# Editing a minibinder against cellobiose phosphorylase

The target is cellobiose phosphorylase from Acidithiobacillus.

Target sequence: MTPAHVAGYLLATSFSALSTPAEAAADLNASSPGVQAARAQLESIAAQMRPYFESGAVGWTANGLVAIHDASAVPLQARAGLSGLVSSNNSALQNLYQQIANANGHPDWEGQIQQTFAQTWISKAPAGYWYQNASGQWQKK

Starting binder sequence: SEIEEIEEMLEKTRRMLYELEDSQMFILIDIPILKFMMGSGSKEIAKELADLYASLERTEYRMRVVEGVIRYLEEELAKAKQ

Co-folded model of the target and the binder:
Amino acid sequence: MTPAHVAGYLLATSFSALSTPAEAAADLNASSPGVQAARAQLESIAAQMRPYFESGAVGWTANGLVAIHDASAVPLQARAGLSGLVSSNNSALQNLYQQIANANGHPDWEGQIQQTFAQTWISKAPAGYWYQNASGQWQKK
Amino acid sequence: SEIEEIEEMLEKTRRMLYELEDSQMFILIDIPILKFMMGSGSKEIAKELADLYASLERTEYRMRVVEGVIRYLEEELAKAKQ
Repeated sequence: MTPAHVAGYLLATSFSALSTPAEAAADLNASSPGVQAARAQLESIAAQMRPYFESGAVGWTANGLVAIHDASAVPLQARAGLSGLVSSNNSALQNLYQQIANANGHPDWEGQIQQTFAQTWISKAPAGYWYQNASGQWQKK
Repeated sequence: SEIEEIEEMLEKTRRMLYELEDSQMFILIDIPILKFMMGSGSKEIAKELADLYASLERTEYRMRVVEGVIRYLEEELAKAKQ
């Protein structure tokens, strides 16, 4: 078998063995245009952020945001834009938390929602990503 | 050619990974929303949360498989080009 056929077989058997259709998320997204827009903005930024998470240049903060962990992990020509990208990511995250609070009719929940997301981002971050513990110290997943 | 076949499969497999990463992101967004709403102890919300965790687990398993296949194809492509 060629390498392409081996790859095709492995992918088919892995997806076939777990053939449950993609589970629908809670219907909160369908009922709130603000949350949907915030998710779309975050998705666009997340694709740009991925290499910086993977290199350790950025990581998750203890309060559900992103910060520069190690600027030296970034090629010099990319460093000037990284701070702006981090700022944009944090604006998108904060907007997401506010829009979720608004969609529930409770703008006063934004802080609690942000805290819940902080726990989730760190808990589900892939191996090798960096995060801050409760003391603000950087740790690696 | 073998090189062209590997490159085509690698492109397809990388697209699969991006789709899985998007799915993971949507699930990761929805989990804390549902957790926040669980304050009442609703059995319906608890079941939905369990279903989301199960879906996340499946997505992450598939991501690990796809990542491994990408690595395999990258190695085979390098061999074929030497």

Every structure and binding outcome here comes from computation rather than experiment.

## Round 1: F26W+D30Y

Binder Phe26 and Asp30 lie in helix 1, with no assignable contacts because the starting design cannot be placed reliably on the target. Predicted affinity is essentially unchanged, so the start remains the baseline, the design to beat. The larger aromatics leave the placement uncertain.

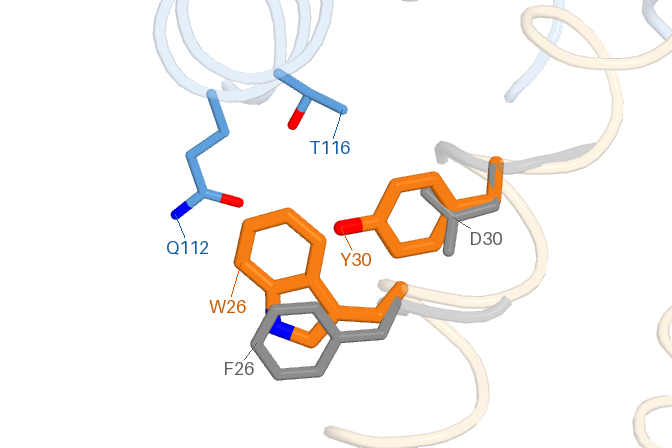
F26W+D30Y near target Gln112 and Thr116, with the old binder overlaid on the new pose (old side chains gray, new orange, target residues blue). Here and below, any dashes link polar atoms that lie close in one sampled model; the discussion ignores those that don't recur across predictions.

## Round 2: E21Y

Binder Glu21, also in helix 1 and without a defined partner, becomes tyrosine. Computed binding goes up, and E21Y enters the baseline. Tyr21 rests against target Arg50, suggesting that a broad ring offers packing that glutamate cannot.

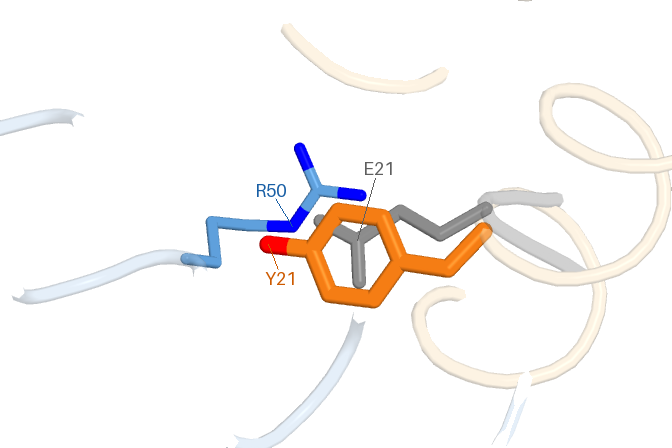
E21Y beside target Arg50.

## Round 3: F36Y+L56Y

Binder Phe36 in helix 1 contacts target Trp109, Gln112 and Ile113, while Leu56 in helix 2 meets target Lys124. The pair is expected to reduce affinity and is dropped. No dependable pose remains; either the added hydroxyl at 36 or the bulk at 56 could be responsible.

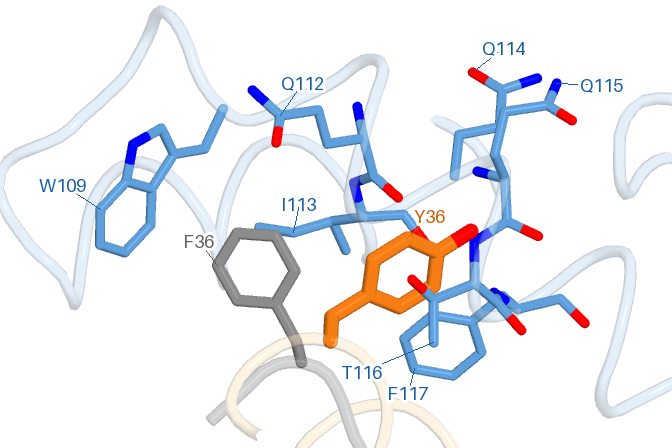
F36Y overlaid on the earlier pose, near target Trp109, Gln112 and Ile113.

## Round 4: T13Q+I33F

In binder helix 1, Thr13 touches target Leu11, and Ile33 lies against target Ile100 and Phe117. Predicted affinity is far lower, so the baseline stands. The binder loses its defined placement, perhaps because one or both larger side chains crowd these hydrophobic contacts.

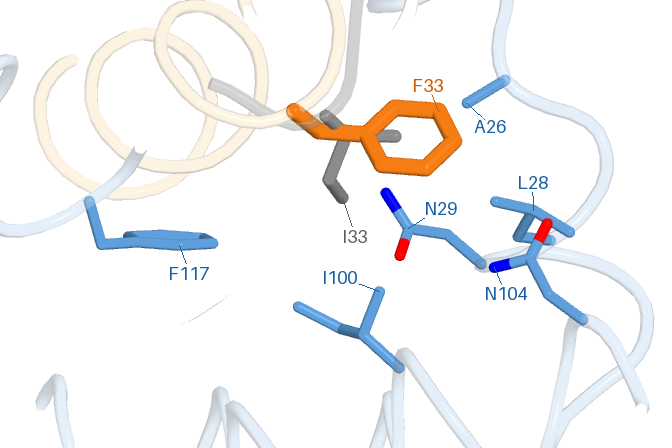
I33F overlaid on the earlier pose, near target Ile100 and Phe117.

## Round 5: M9Q+D30R+Y53R

Binder Met9 touches target Ala4, Asp30 hydrogen-bonds to target Asn29, and Tyr53 in helix 2 meets target Lys124. Computed binding goes down sharply, and none of the edits is kept. The new contacts are uncertain. Arginine at 53 might repel the target lysine, though the other edits could matter as much.

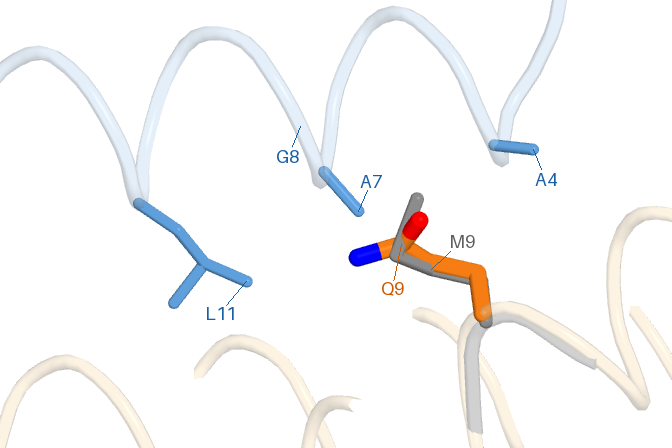
M9Q overlaid on the earlier pose, near target Ala4 and Ala7.

## Round 6: S55G+R58F

In binder helix 2, Ser55 has no lasting partner and Arg58 leans on target Leu18. Predicted affinity holds level, leaving the baseline in place. Phe58 reaches target Thr20 and Pro21, and Gly55 grazes that proline. Gains elsewhere at target Glu43 and Arg50 may be offset by lost packing against target Phe117 and Trp121.

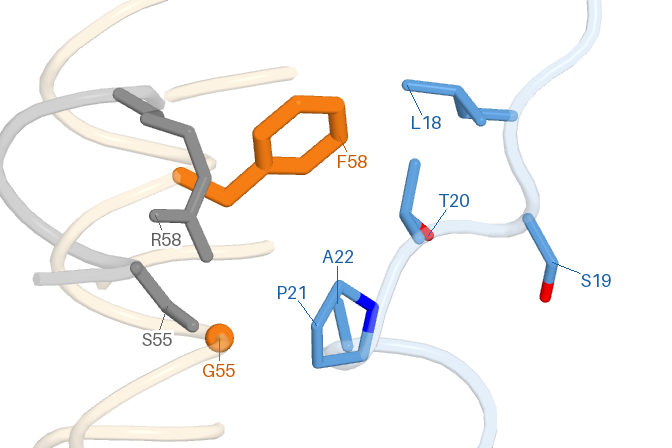
S55G+R58F near target Leu18, Thr20 and Pro21.

## Round 7: I29L+S55P

Binder Ile29 in helix 1 sits among target Arg39, Leu96 and Phe117, while binder Ser55 makes no steady contact. Computed binding goes down, and both edits are discarded. The pose becomes unreliable. Proline may disturb helix 2, since it cannot donate a backbone hydrogen bond, or leucine's different branching may fit poorly.

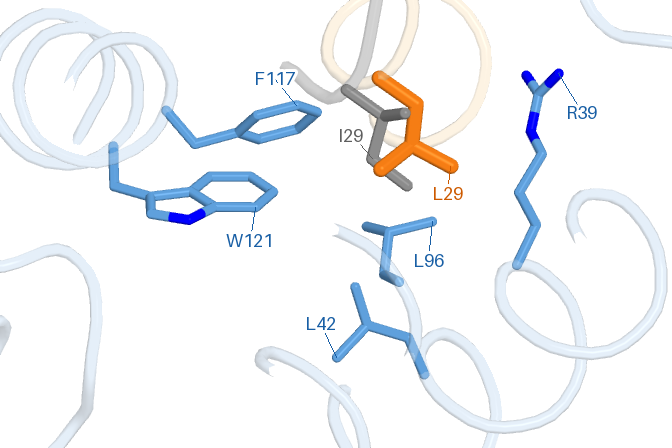
I29L among target Arg39, Leu96 and Phe117.

## Round 8: D22E+I31T

In binder helix 1, Asp22 lies near the similarly charged target Glu43, and Ile31 brushes target Thr120. These edits are expected to reduce affinity greatly and are not adopted. No trustworthy pose emerges. The longer acid could worsen the repulsion, while threonine could weaken the helix.

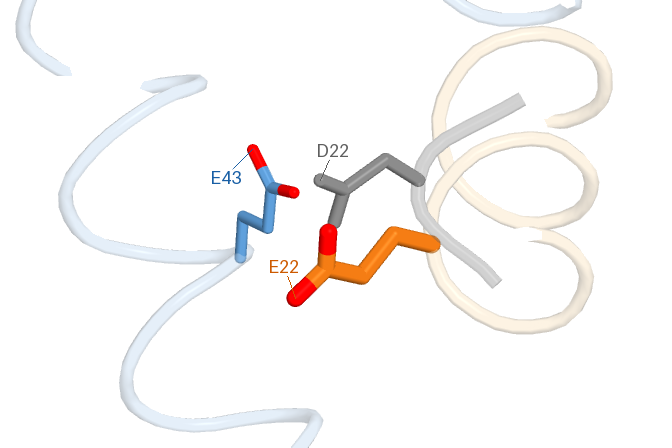
D22E beside target Glu43.

## Round 9: I6V+M9Y+L52Y

Early in binder helix 1, Ile6 and Met9 touch target Pro3 and Ala4 respectively; Leu52 in helix 2 has no regular partner. Predicted affinity is lower, so the baseline stays.

Val6 retains target Pro3, Tyr9 spreads across target Ala4, Ala7 and Gly8, and Tyr52 hydrogen-bonds to the backbone of target Ala26. However, binder Leu28 loses target Trp121, a hydrophobic contact that may be worth more than the additions.

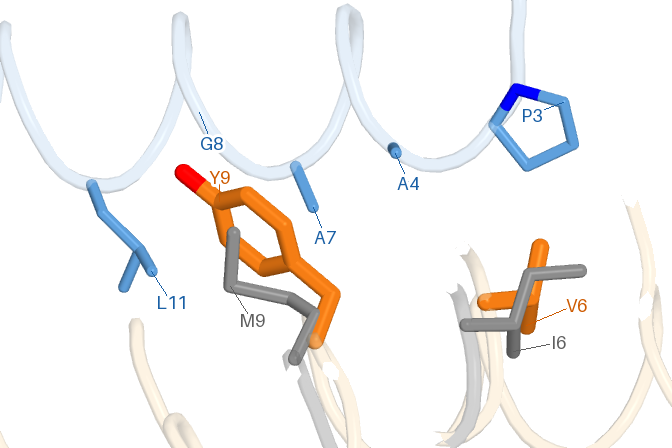
I6V+M9Y near target Pro3, Ala4, Ala7 and Gly8.

## Round 10: Q24F+I33R

In binder helix 1, Gln24 lacks a steady contact, whereas Ile33 meets target Ile100 and Phe117. Computed binding drops steeply, and the pair is set aside. Placement again becomes uncertain, plausibly because a charge is costly against this nonpolar patch. Both replacements of Ile33 accompany large losses, although neither is tested alone.

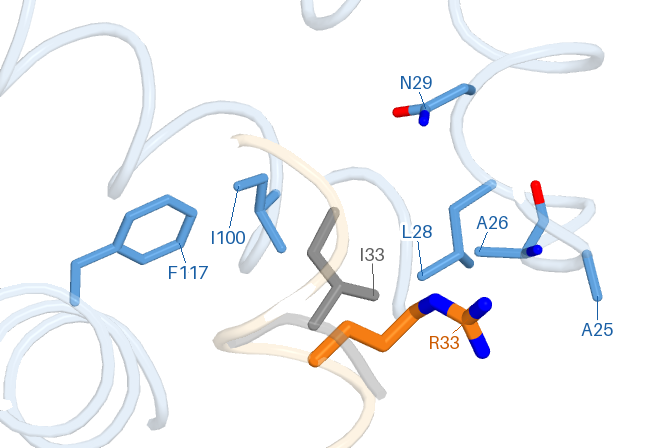
I33R overlaid on the earlier pose, near target Ile100 and Phe117.

## Round 11: P32H+E48Q

Binder Pro32 in helix 1 rests on target Thr116, Phe117 and Thr120; Glu48 in helix 2 has no stable partner. Predicted affinity is much higher, and both edits join the baseline.

His32 keeps that packing and adds a hydrogen bond to target Thr120, while Gln48 bonds to the backbone of target Asp27. Binder Tyr21 moves from target Arg50 to Pro126, and binder Asp22 escapes target Glu43. The new bonds, reduced repulsion and a helix relieved of proline may all contribute.

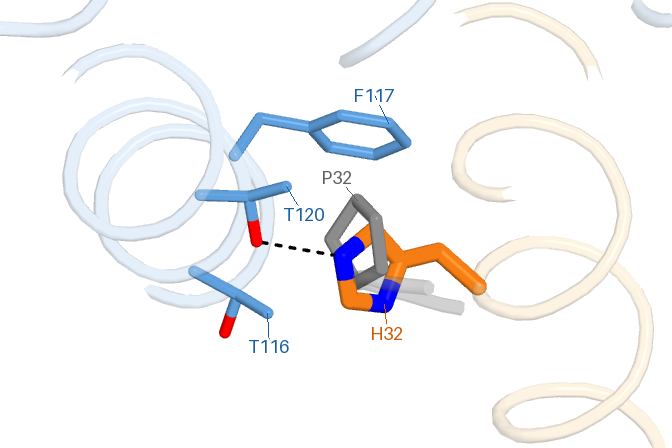
P32H against target Thr116, Phe117 and Thr120.

## Round 12: E5A+F36W+Q48R

Binder Glu5 skims target Thr2 and Ala4, Phe36 contacts target Ile100, Ile113 and Thr116, and Gln48 bonds to target Asp27. Computed binding scarcely moves, and the baseline is retained. Ala5 grazes target Ala4, and Trp36 trades target Thr116 for Trp109 and Gln112. Arg48 preserves the backbone hydrogen bond, so the exchanges appear roughly equivalent.

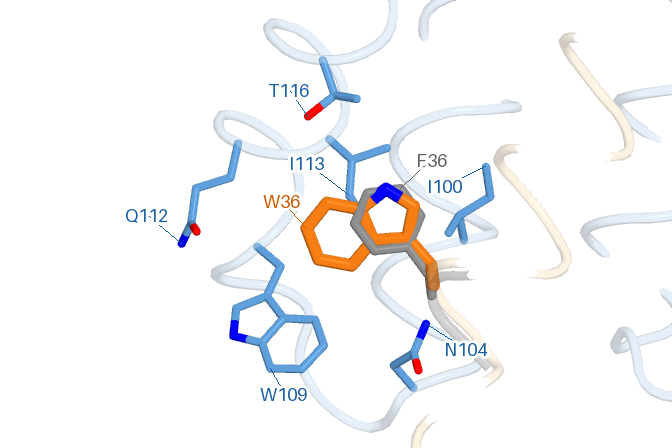
F36W among target Ile100, Trp109, Gln112 and Ile113.

## Round 13: I6T+R62L+E76L

Binder Ile6 and Glu76, on different helices, both touch target Pro3; Arg62 in helix 2 lies on target Phe15 and Leu18. With predicted affinity about the same, nothing is carried forward. Both leucines keep the old partners, Leu62 adds target Ser14, and Thr6 makes only light contact. Positions 62 and 76 may depend more on packing than charge.

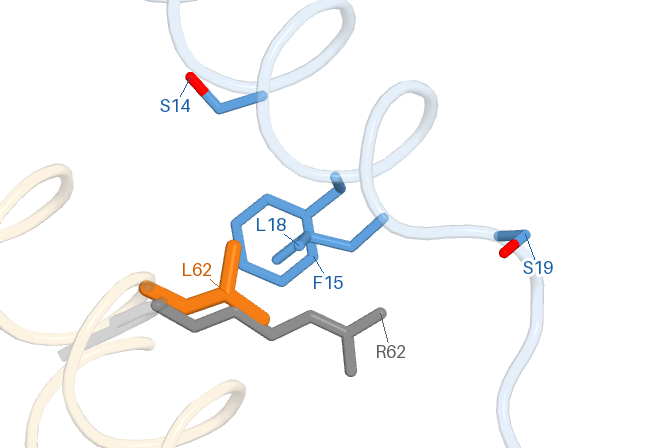
R62L near target Ser14, Phe15 and Leu18.

## Round 14: R62E+L73I

Along binder helix 2, Arg62 meets target Phe15 and Leu18, and Leu73 meets target Pro3 and Ala7. No real change in affinity is expected, and the baseline holds. Glu62 keeps only target Phe15, and Ile73 only target Ala7. The tolerated charge reversal again suggests that position 62 need not be positive.

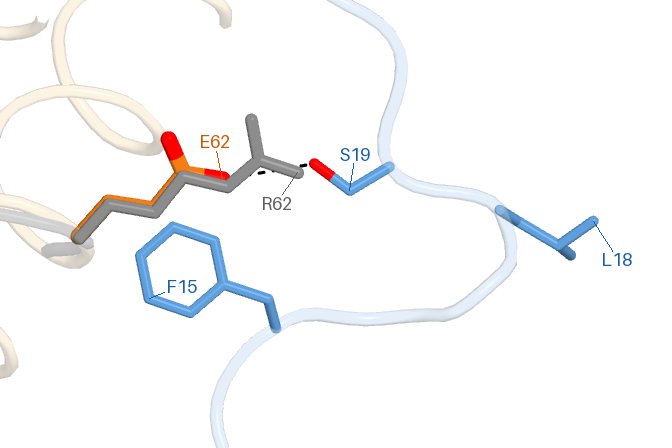
R62E near target Phe15 and Leu18.

## Round 15: E60V+V69T

In binder helix 2, Glu60 forms a salt bridge with target Lys124, and Val69 contacts target Ala7, Leu10 and Leu11. Computed binding stays similar, so neither edit is kept. Val60 loses the bridge, and Thr69 retains target Ala7 and Leu11. The bridge may contribute little, while threonine approximates valine's shape.

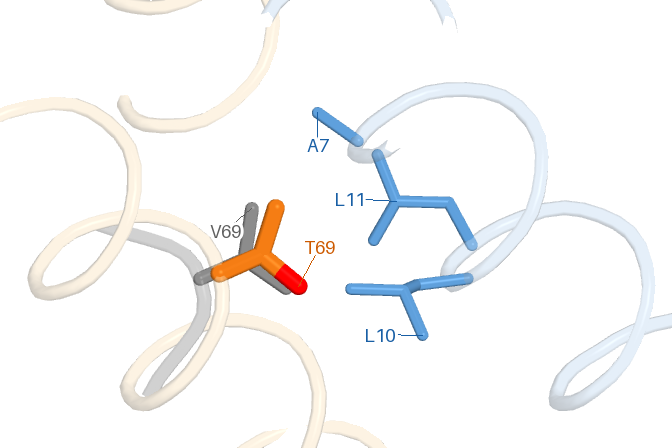
V69T near target Ala7, Leu10 and Leu11.

## Round 16: D22I+D51N+G68A

Binder Asp22 now forms a salt bridge with target Arg50; Asp51 and Gly68 in helix 2 lack steady partners. The combination is expected to enhance affinity and becomes the baseline.

The pose shifts: Ile22 settles against target Trp121, and binder Glu11 takes over the bridge to target Arg50. Gaining hydrophobic packing while keeping that arginine paired is a plausible explanation. Asn51 and Ala68 make no lasting contact, though alanine could stabilize its helix.

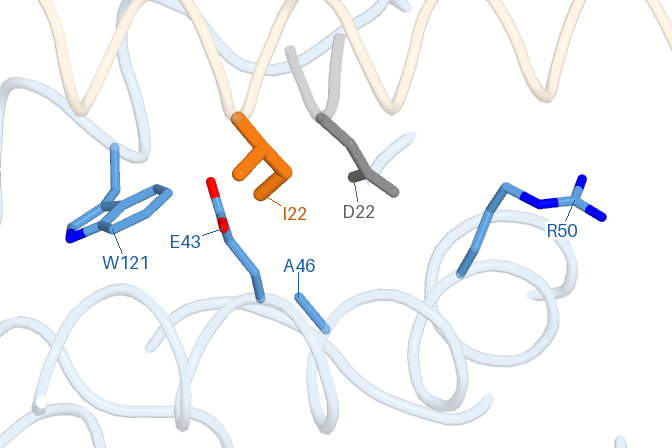
D22I near target Glu43, Arg50 and Trp121.

## Round 17: Y18A+M25Q

In binder helix 1, Tyr18 touches target Ala46, Arg50 and Tyr129, hydrogen-bonding to the alanine's backbone. Binder Met25 lies against target Thr120, Trp121 and Lys124. Computed binding goes up, and both edits are carried forward.

Ala18 retains only target Arg50. Gln25 nestles against target Phe117, Thr120 and Trp121, hydrogen-bonding to the backbones of the latter two and to the threonine side chain. These bonds likely help, and the smaller residue at 18 may let the helix settle differently.

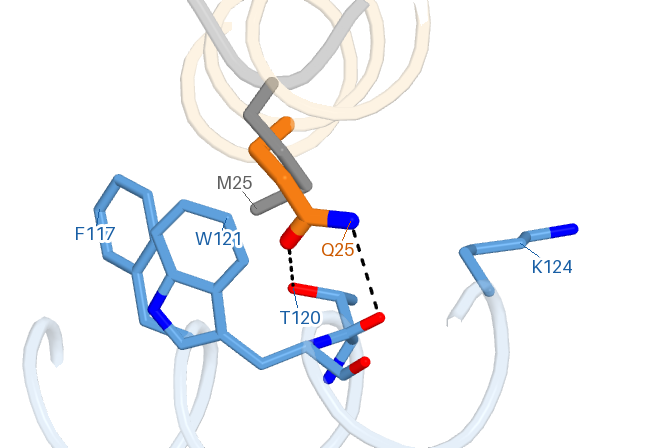
M25Q among target Phe117, Thr120, Trp121 and Lys124.

## Round 18: F26L+D30S+Y61F

Binder Phe26 touches target Arg39 and Leu96. Binder Asp30 hydrogen-bonds to target Asn29 beside the like-charged target Asp27, and Tyr61 in helix 2 meets target Leu18. Predicted affinity is lower, leaving the baseline unchanged.

Leu26 keeps its partners and Ser30 bonds to target Asp27 and Asn29, but Phe61 disengages. The bridge from binder Glu11 to target Arg50 also disappears, so scattered losses may outweigh the relief of repulsion.

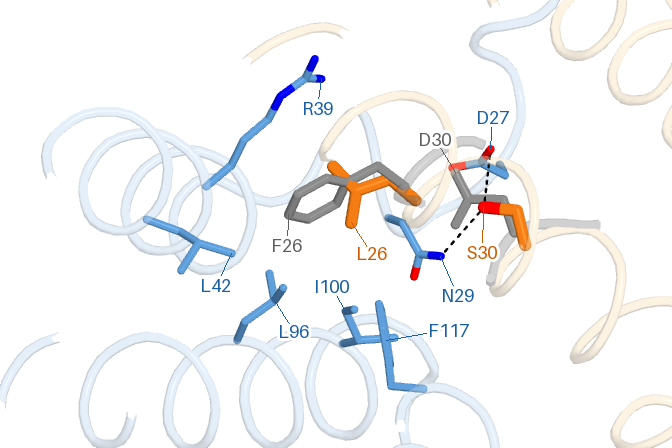
F26L+D30S near target Asp27, Asn29, Arg39 and Leu96.

## Round 19: Q25Y

Binder Gln25 contacts target Phe117 and hydrogen-bonds to target Thr120 and Trp121. With tyrosine there, computed binding goes down, so glutamine stays. The pose shifts, and Tyr25 lies against target Trp60 and Trp121 without those bonds. This single edit suggests that aromatic packing cannot replace the amide's polar fit.

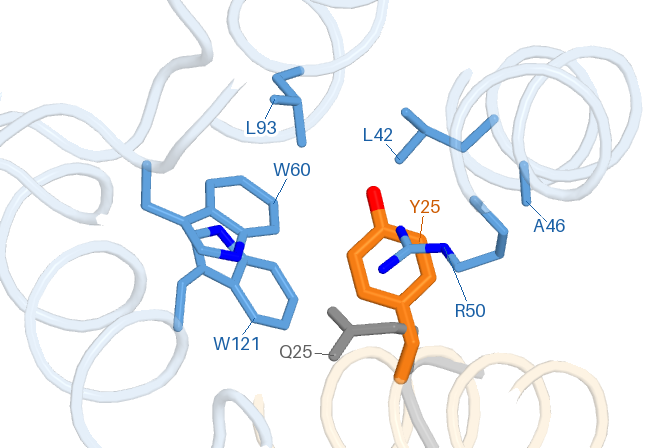
Q25Y near target Trp60 and Trp121, with the old binder overlaid on the new pose.

## What this target wants from a binder

The best design is the baseline from round 17, carrying Y18A+E21Y+D22I+M25Q+P32H+E48Q+D51N+G68A. Its interface is modelled with confidence, and its predicted affinity is far higher than the starting design's.

Final binder sequence: SEIEEIEEMLEKTRRMLAELYISQQFILIDIHILKFMMGSGSKEIAKQLANLYASLERTEYRMRVVEAVIRYLEEELAKAKQ

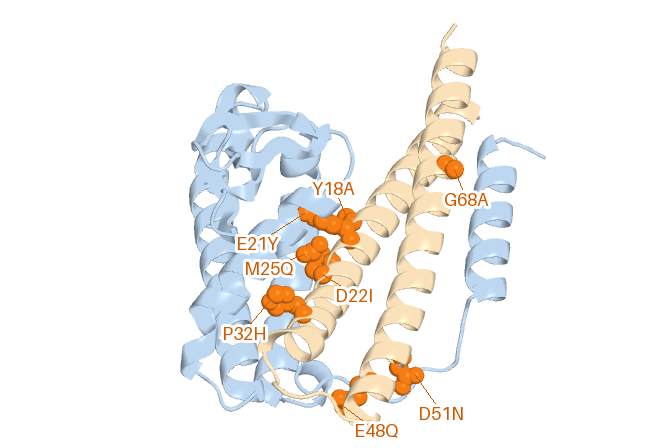
The final complex, with the target pale blue, the binder pale orange and side chains that differ from the start as orange spheres.

The predictions favor an interface centered on binder helix 1, combining packing with neutral hydrogen-bonding groups. Position 21 suits an aromatic: its tyrosine ends up among target Trp60, Trp121, Lys124, Ala125 and Pro126. Position 22 suits a hydrophobic residue against target Trp121, position 25 an amide bonding to target Thr120 and Trp121, and position 32 a polar ring, with histidine finally bonding to target Thr116. Only positions 21 and 25 are tested in isolation.

Around this center, the models favor keeping binder Phe26, Ile29 and Ile33. Binder Met9, Met16, Val66 and Val69 provide nonpolar cover for the target's first helix, while binder Glu11 pairs with target Arg50. Charge at binder positions 60, 62 and 76 appears less important.

The predictions disfavor tyrosine at 25 and, less certainly because the edits come in groups, a bulky or charged residue at 33, a longer acid at 22 and proline within a helix.